# Reshaping a nanobody against a probable nicotinate-nucleotide adenylyltransferase

Our target is a probable nicotinate-nucleotide adenylyltransferase from Lachnospiraceae: MKKIGILGGTFDPIHFGHLILAQEAKDICNLDEVWFMPAKTPPHKLGKKVSDFSLRKDMINLAIREHKGFYFSDFENTLEGNSYTFNTLEKLQDKYYNDKFYFIMGADSFYEIETWKNPDIILKVVELIVASRDYSNENLTLKNHYEYLKSKYKIRGIHFLDTMDIDISSTRIRELLISGGDIKRYVPEDVCRYIREKRIYA

Our starting binder is a nanobody: QVQLVESGGGLVRTGGSLRLSCAASGSFSKYGYVKWYRQAPGLQREWIATIYKKFPNIYASSVEGRFTGSRENEETVYLYLNNLEPEDTAVYYCEVLDHKTKERYWGQGTQVTVSS

Folding the sequences together gives this model.
């Protein structure tokens, strides 16, 4: 039995914020593996362009190459139709019935989980790992939301990570590249080189 | 079970520099990172830096560009404080988290006082 964390996202591009979050989750929750599972290319993101799945895959693989226990997964991309998180996690658990899955999310998503399709299934099927920027200062609000969910749903498990005071986002990185800025502080060197060679965000 | 001792604080004028040390009774090798916090009188502790083993260090916006962390060896972590301002006056603490036991360890702190 393996304990596997699922880190979803668009990863356009992947950056140190993703890697640090994955490592923190792996260490604190004693995970065997963390799977970086990029979202499908969405059909209608208000005209915004998302890099091809193959480019995002390449960047993820470059970023995680030196990190033991980090893996790329195209599982969600292989599913038919629209990919809702509850369906992805349910099918994942069915396919790997001997393994235990943990879904890694930010605090904002945790507060808004009831706006997702079938949140009862998500809460029942996997444990959650919730990243918070300031766990100690948010403990009352987070605890209140946790108790609310616990009173309403059957919850498999919820774990809170330490403060993650990282202000790195793919949107900011793309903006820096457009303005001619340097992204080396935010993105692994091999990914920076790949972005330059492929002119992904030029 | 690790014991941490912060040192290197003192009185310095505005614009001055200090080097803080965080010394461990054992080794930092099993910790993925060391966090630095500070606490001014009457305020909550403020996170200011995380010194990672495997990633670039990260800093709070209030100190970015002025403070730099480094790992000297497996027993000592440093925080270099440059261009100090009176609002940097605080007791500075280092902290580690044992991921297996989930216990946090920090020292007694070192006082930094920045005069006008």

Let's look at the site, numbering each chain sequentially rather than by an antibody scheme. The target offers a hydrophobic patch around Phe16, Leu19, Ile20 and Ile166, which meets the binder's CDR2. Its helical Asp27 and Ile28 meet CDR3, and its acidic Glu24, Asp162 and Asp165 are also within the binder's reach.

Every structure and binding effect you will hear about is computed, not measured.

## 1. I58F and K102R

With I58F and K102R together, predicted affinity goes sharply up. In the binder's CDR2, Ile58 touches only the target's Ile166, whereas Phe58 also reaches Phe16, Ile20 and Ile168. In CDR3, Arg102 still rests on the target's Ile28 but lacks the lysine's backbone hydrogen bond. Fuller coverage of the hydrophobic patch is a plausible explanation, though we cannot divide the credit. Both replacements enter the running best.

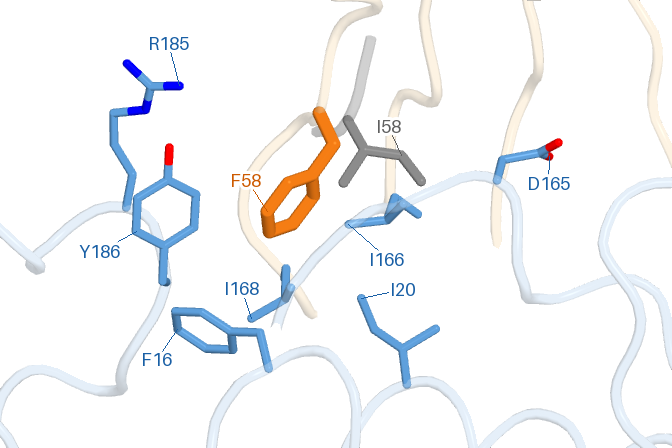
I58F near the target's Phe16, Ile20, Ile166 and Ile168, with the old side chain gray, the new one orange and target residues blue. The close-ups each come from a single predicted structure, whose polar contacts are dashed; the text counts only contacts that most of the models share.

## 2. R104K

For this binder, R104K is predicted to be about neutral. Either side chain at this CDR3 position forms a salt bridge with the target's Asp162. Lysine gives up packing on the target's Ser136, while the binder's Leu97 gains contact with Ile28. Keeping the charge probably explains the tie, and Arg104 stays.

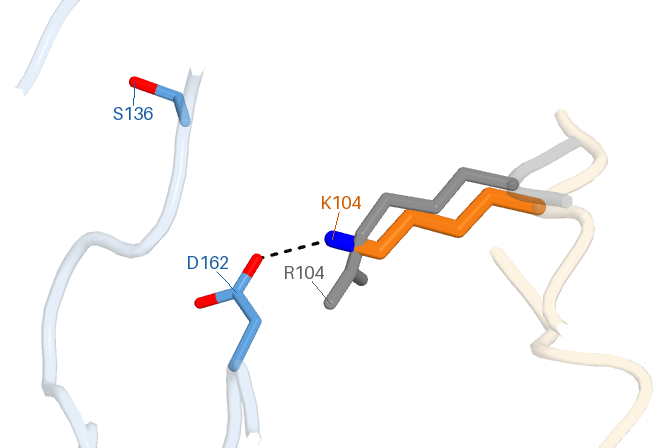
R104K beside the target's Ser136 and Asp162.

## 3. K35M

The binder with K35M is predicted to fall far behind the running best. Lys35, in CDR1, forms salt bridges with the target's Asp162 and Asp165. Methionine trades these for packing on Tyr135, and the binder's Trp47 loses contact with Asp165. This acidic stretch seems to need a positive partner, so we keep lysine.

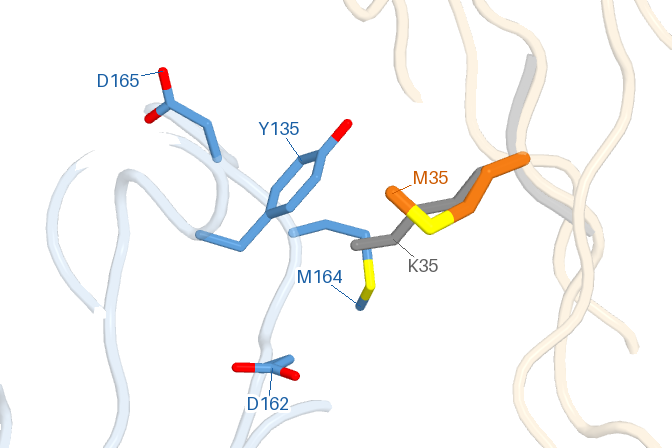
K35M among the target's Tyr135, Asp162 and Asp165.

## 4. H99Y

With H99Y, predicted affinity stays roughly flat. Both rings at this CDR3 position lie against the target's Asp27 and Ile28. Histidine's hydrogen bond to Glu24 disappears, while the binder's Arg102 gains one to the Ile28 backbone, perhaps compensating. We stay with His99.

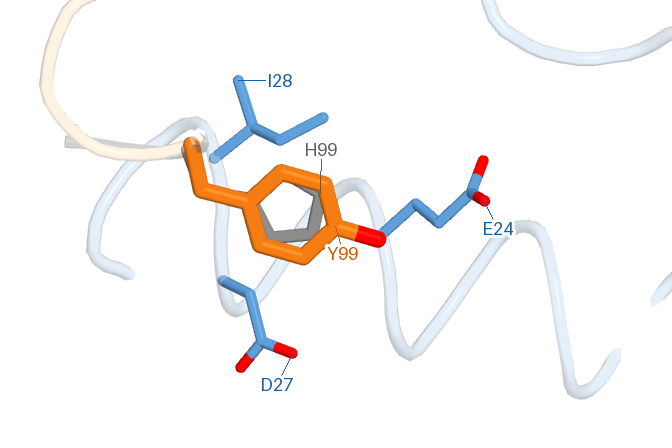
H99Y alongside the target's Glu24, Asp27 and Ile28.

## 5. Y33R

For this binder, Y33R is predicted to help binding. Tyr33, in CDR1, packs against the target's Glu24, while arginine only grazes Asp162. Elsewhere, the binder's Leu97 settles on Ile28 and its Arg102 hydrogen-bonds to that residue's backbone. The benefit may therefore be indirect, or reflect added positive charge near an acidic surface. Arg33 joins the running best.

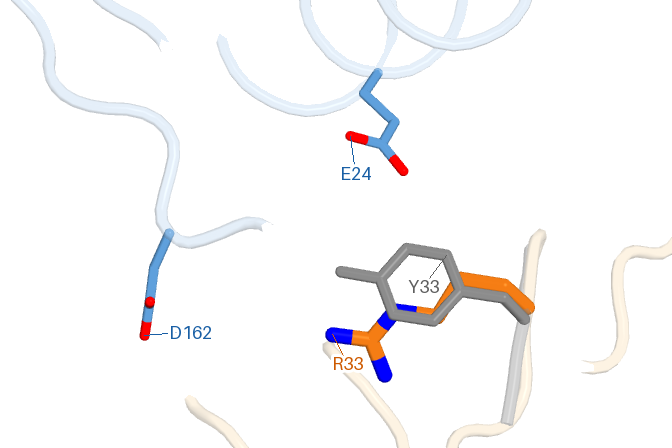
Y33R with the target's Glu24 and Asp162.

## 6. L97M

The binder with L97M is predicted to underperform the running best. Leu97, in CDR3, sits against the target's Ile28, but methionine finds no stable contact, and the binder's Arg102 loses its backbone hydrogen bond. Branched leucine may fit here better than a flexible chain, and we retain it.

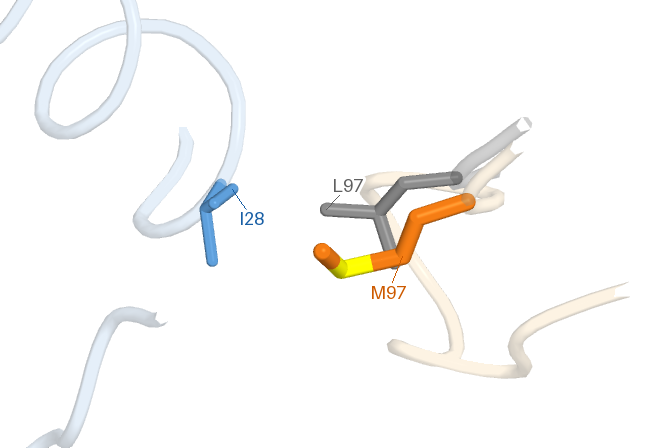
L97M next to the target's Ile28.

## 7. K54N and H99N

With K54N and H99N, predicted affinity hardly moves. The binder's CDR2 position 54 only brushes the target either way. Asn99 keeps contact with the target's Ile28 but lets go of Asp27. The binder's Leu97 leaves Ile28, and its Arg102 switches its backbone hydrogen bond from Ile28 to Phe160. These shifts may balance out, and neither replacement is kept.

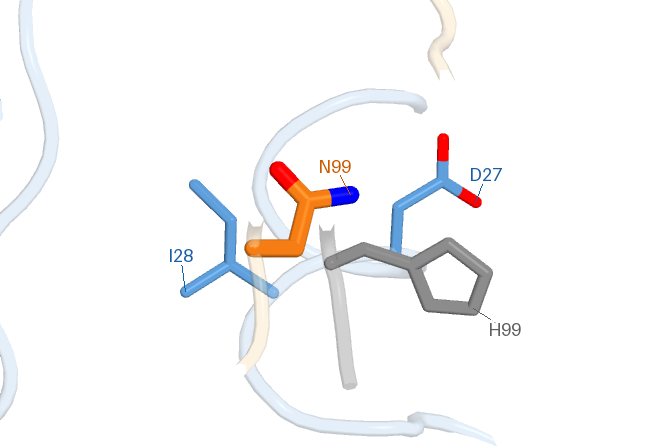
H99N beside the target's Asp27 and Ile28.

## 8. Y52E

For this binder, Y52E is predicted to hinder binding severely. Tyr52, in CDR2, covers the target's Ile20 and Ile166, whereas glutamate scarcely reaches Ile20. The binder's Leu97 and Arg102 also lose contacts with Ile28, although its Arg33 gains a salt bridge to Glu24. A charged group is probably a poor substitute for a ring against these isoleucines. Tyr52 stays.

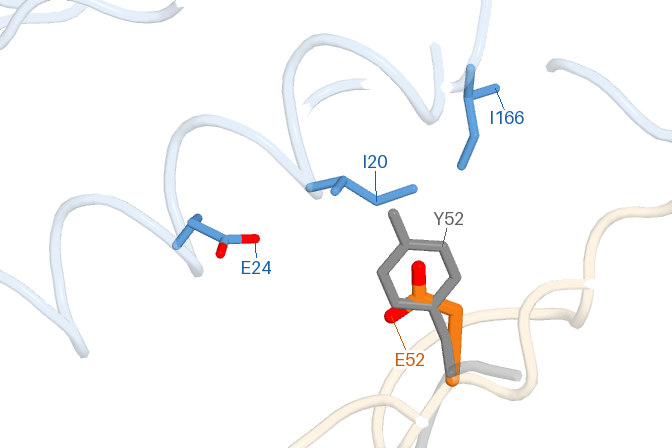
Y52E near the target's Ile20, Glu24 and Ile166.

## 9. F55I and R104W

The binder with F55I and R104W is predicted to trail the running best by a wide margin. In CDR2, Phe55 normally nestles against the target's Phe16, Leu19, Ile20, Gln23 and His67, while Arg104 pairs with Asp162. This candidate cannot be placed reliably, so we can neither describe new contacts nor apportion the loss. We drop both replacements.

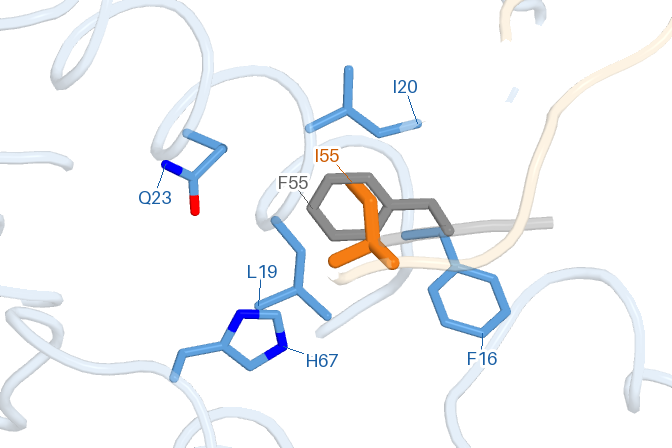
F55I with the target's Phe16, Leu19, Ile20, Gln23 and His67.

## 10. Y52Q

With Y52Q, predicted affinity goes steeply down. Like glutamate, glutamine loses the target's Ile166 and only skims Ile20, and new polar contacts from the binder's Arg33 do not make up for it. Since glutamine is neutral, the shared problem is probably lost hydrophobic packing more than charge. We keep tyrosine.

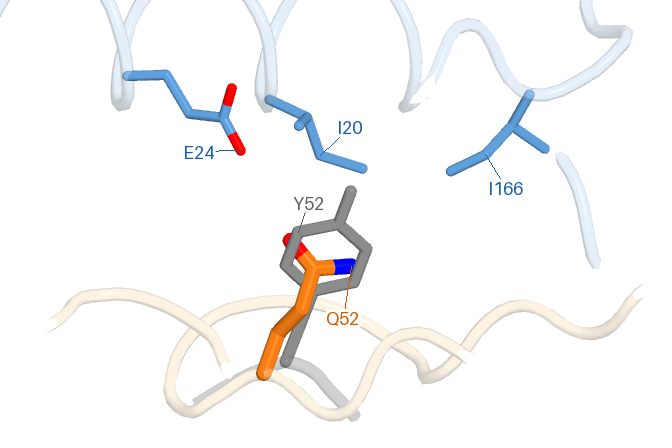
Y52Q near the target's Ile20, Glu24 and Ile166.

## 11. F58L

For this binder, F58L is predicted to weaken binding. Leucine holds on to the target's Ile166 but misses Phe16 and Ile168, much like the original isoleucine. Here position 58 changes alone, so we have direct support for the ring, whose reach seems to matter beyond being hydrophobic. Phe58 remains.

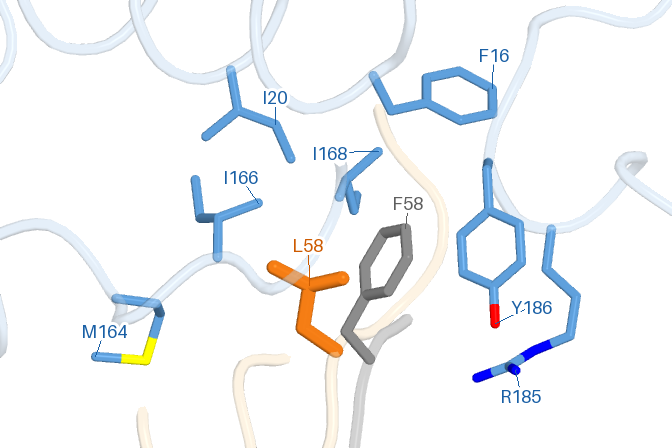
F58L among the target's Phe16, Ile166 and Ile168.

## 12. R102L

The binder with R102L is predicted to do far worse than the running best. Arginine both packs on the target's Ile28 and hydrogen-bonds to its backbone. Leucine, whose side chain cannot make that bond, turns up against Tyr135 instead. The binder's Leu97 and His99 lose packing too, suggesting that a long, basic residue helps seat CDR3. Arg102 stays.

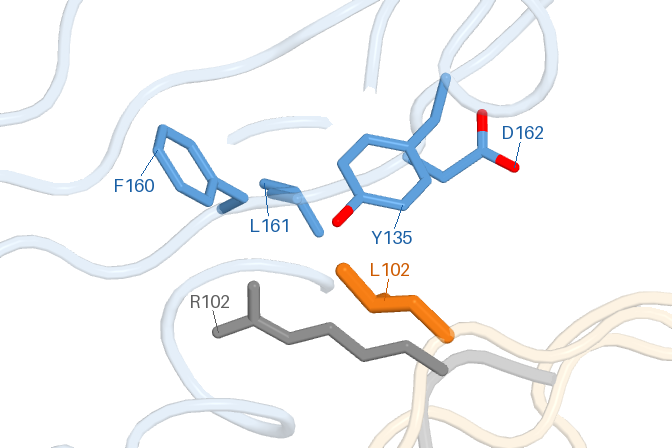
R102L near the target's Tyr135, Phe160 and Asp162, with the old binder laid onto the new pose.

## 13. F55L and F58N

With F55L and F58N, predicted affinity plunges. Both of the binder's phenylalanines normally cover the target's hydrophobic patch, sharing Phe16 between them. This candidate has no trustworthy pose, so new contacts are unknown. Removing both rings plausibly undermines the CDR2 anchor, and we keep neither replacement.

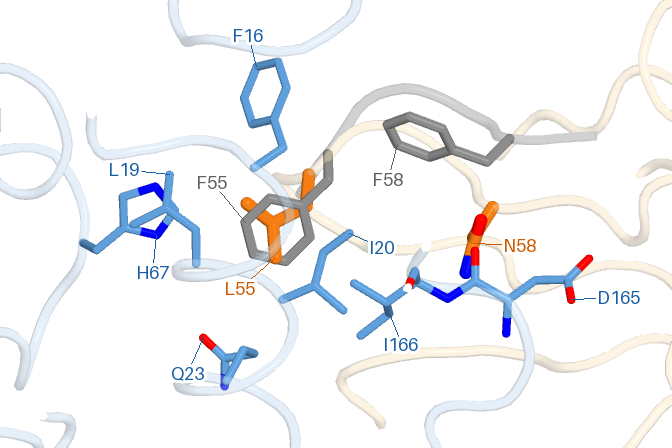
F55L and F58N around the target's Phe16, Leu19, Ile20 and Ile166.

## 14. R104Y

For this binder, R104Y is predicted to hinder binding. The salt bridge to the target's Asp162 becomes a neutral hydrogen bond, and the binder's Arg33 picks up contacts with Glu24 and the Asp162 backbone. Recall that lysine was tolerated here, which suggests that the charge matters. We pass on tyrosine.

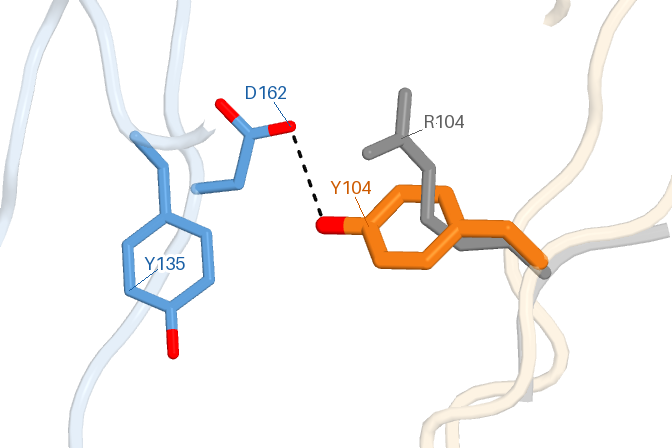
R104Y beside the target's Tyr135 and Asp162.

## 15. R33K

The binder with R33K is predicted to lag behind the running best. Lysine packs on the target's Glu24 and forms a salt bridge with it, where arginine merely grazes Asp162. Its own contacts therefore don't explain the loss. The binder's Arg102 does lose its bond to the Ile28 backbone, which hints again at an indirect effect. We keep Arg33.

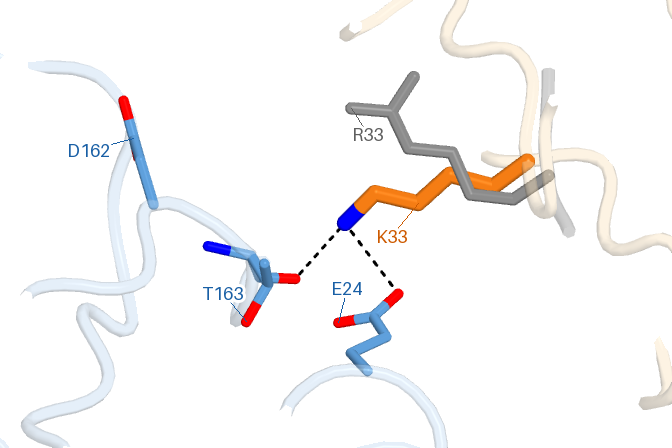
R33K among the target's Glu24, Asp162 and Thr163.

## 16. F55L

With F55L alone, predicted affinity goes sharply down. Leucine still meets the target's Leu19, Ile20 and His67, but no longer Phe16 or Gln23. This pocket seems to need a broad, flat ring, and losing it may have contributed to both earlier paired results at this position. Phe55 stays.

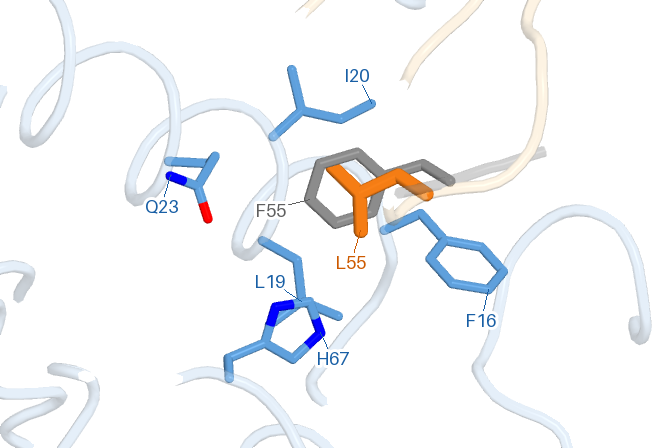
F55L with the target's Phe16, Leu19, Ile20, Gln23 and His67.

## 17. R104K

For this binder, which now carries Arg33, R104K is predicted to help binding. Arginine here makes only the salt bridge to the target's Asp162. Lysine preserves it and adds both packing and a hydrogen bond with Ser136. The same replacement was neutral alongside Tyr33, so its value appears to depend on context. Lys104 enters the running best.

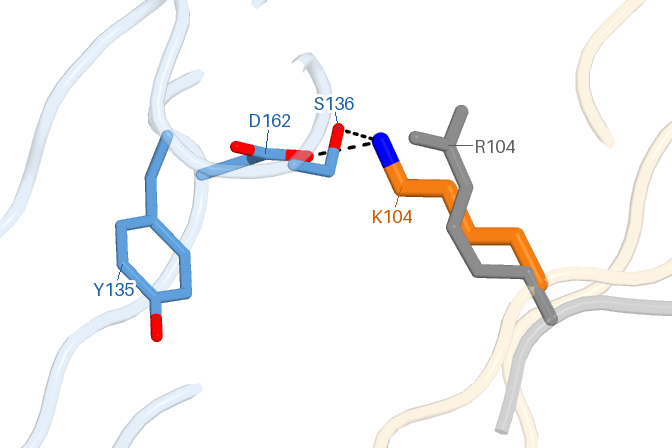
R104K among the target's Tyr135, Ser136 and Asp162.

## 18. R33Y and Y59L

The binder with R33Y and Y59L is predicted to fall well short of the running best. Tyr33 packs on the target's Glu24 and Thr163, more than arginine does, while Leu59 in CDR2 loses tyrosine's faint touch on Ile166. The binder's Phe58 also loses Met164, and its Arg102 loses a hydrogen bond to His159. The result agrees with the earlier preference for Arg33, but we cannot separate the replacements, and keep neither.

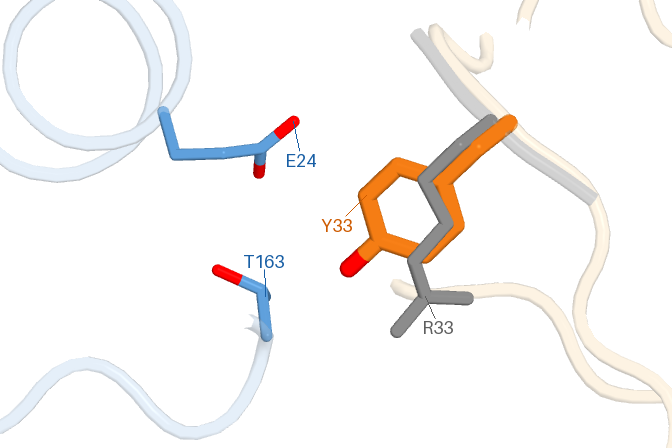
R33Y beside the target's Glu24 and Thr163.

## What this target wants

The best design overall is candidate 17, carrying Y33R, I58F, K102R and R104K. Its interface is modelled with confidence, and it is predicted to bind far better than the start.

Here is its sequence: QVQLVESGGGLVRTGGSLRLSCAASGSFSKYGRVKWYRQAPGLQREWIATIYKKFPNFYASSVEGRFTGSRENEETVYLYLNNLEPEDTAVYYCEVLDHKTREKYWGQGTQVTVSS

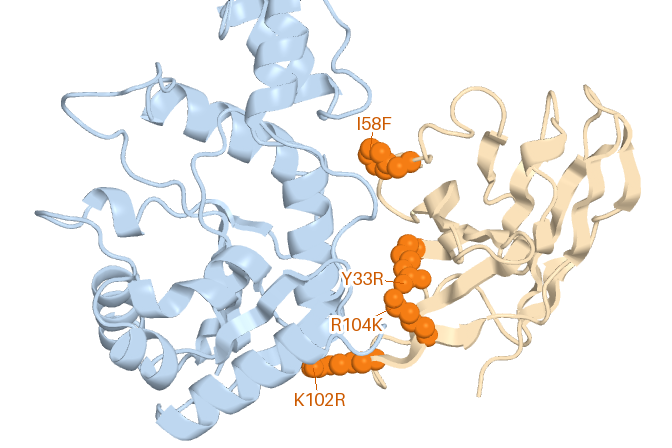
The final complex, with the target pale blue, the binder pale orange and side chains that differ from the start as orange spheres.

The predictions favor aromatic rings at the binder's positions 52, 55 and 58, covering the target's hydrophobic patch around Phe16, Ile20 and Ile166. They favor positive charge along the acidic stretch, with the binder's Lys35 facing Asp165 and its Lys104 engaging Asp162 and Ser136. Arginine is preferred at binder position 33, though direct contacts don't say why.

Around the target's Ile28, the predictions favor the binder's Leu97 for packing and Arg102 for packing and hydrogen bonding, while position 99 seems more forgiving. They argue against trading the CDR2 rings for smaller or polar side chains, and against removing the charge at binder positions 35, 102 or 104.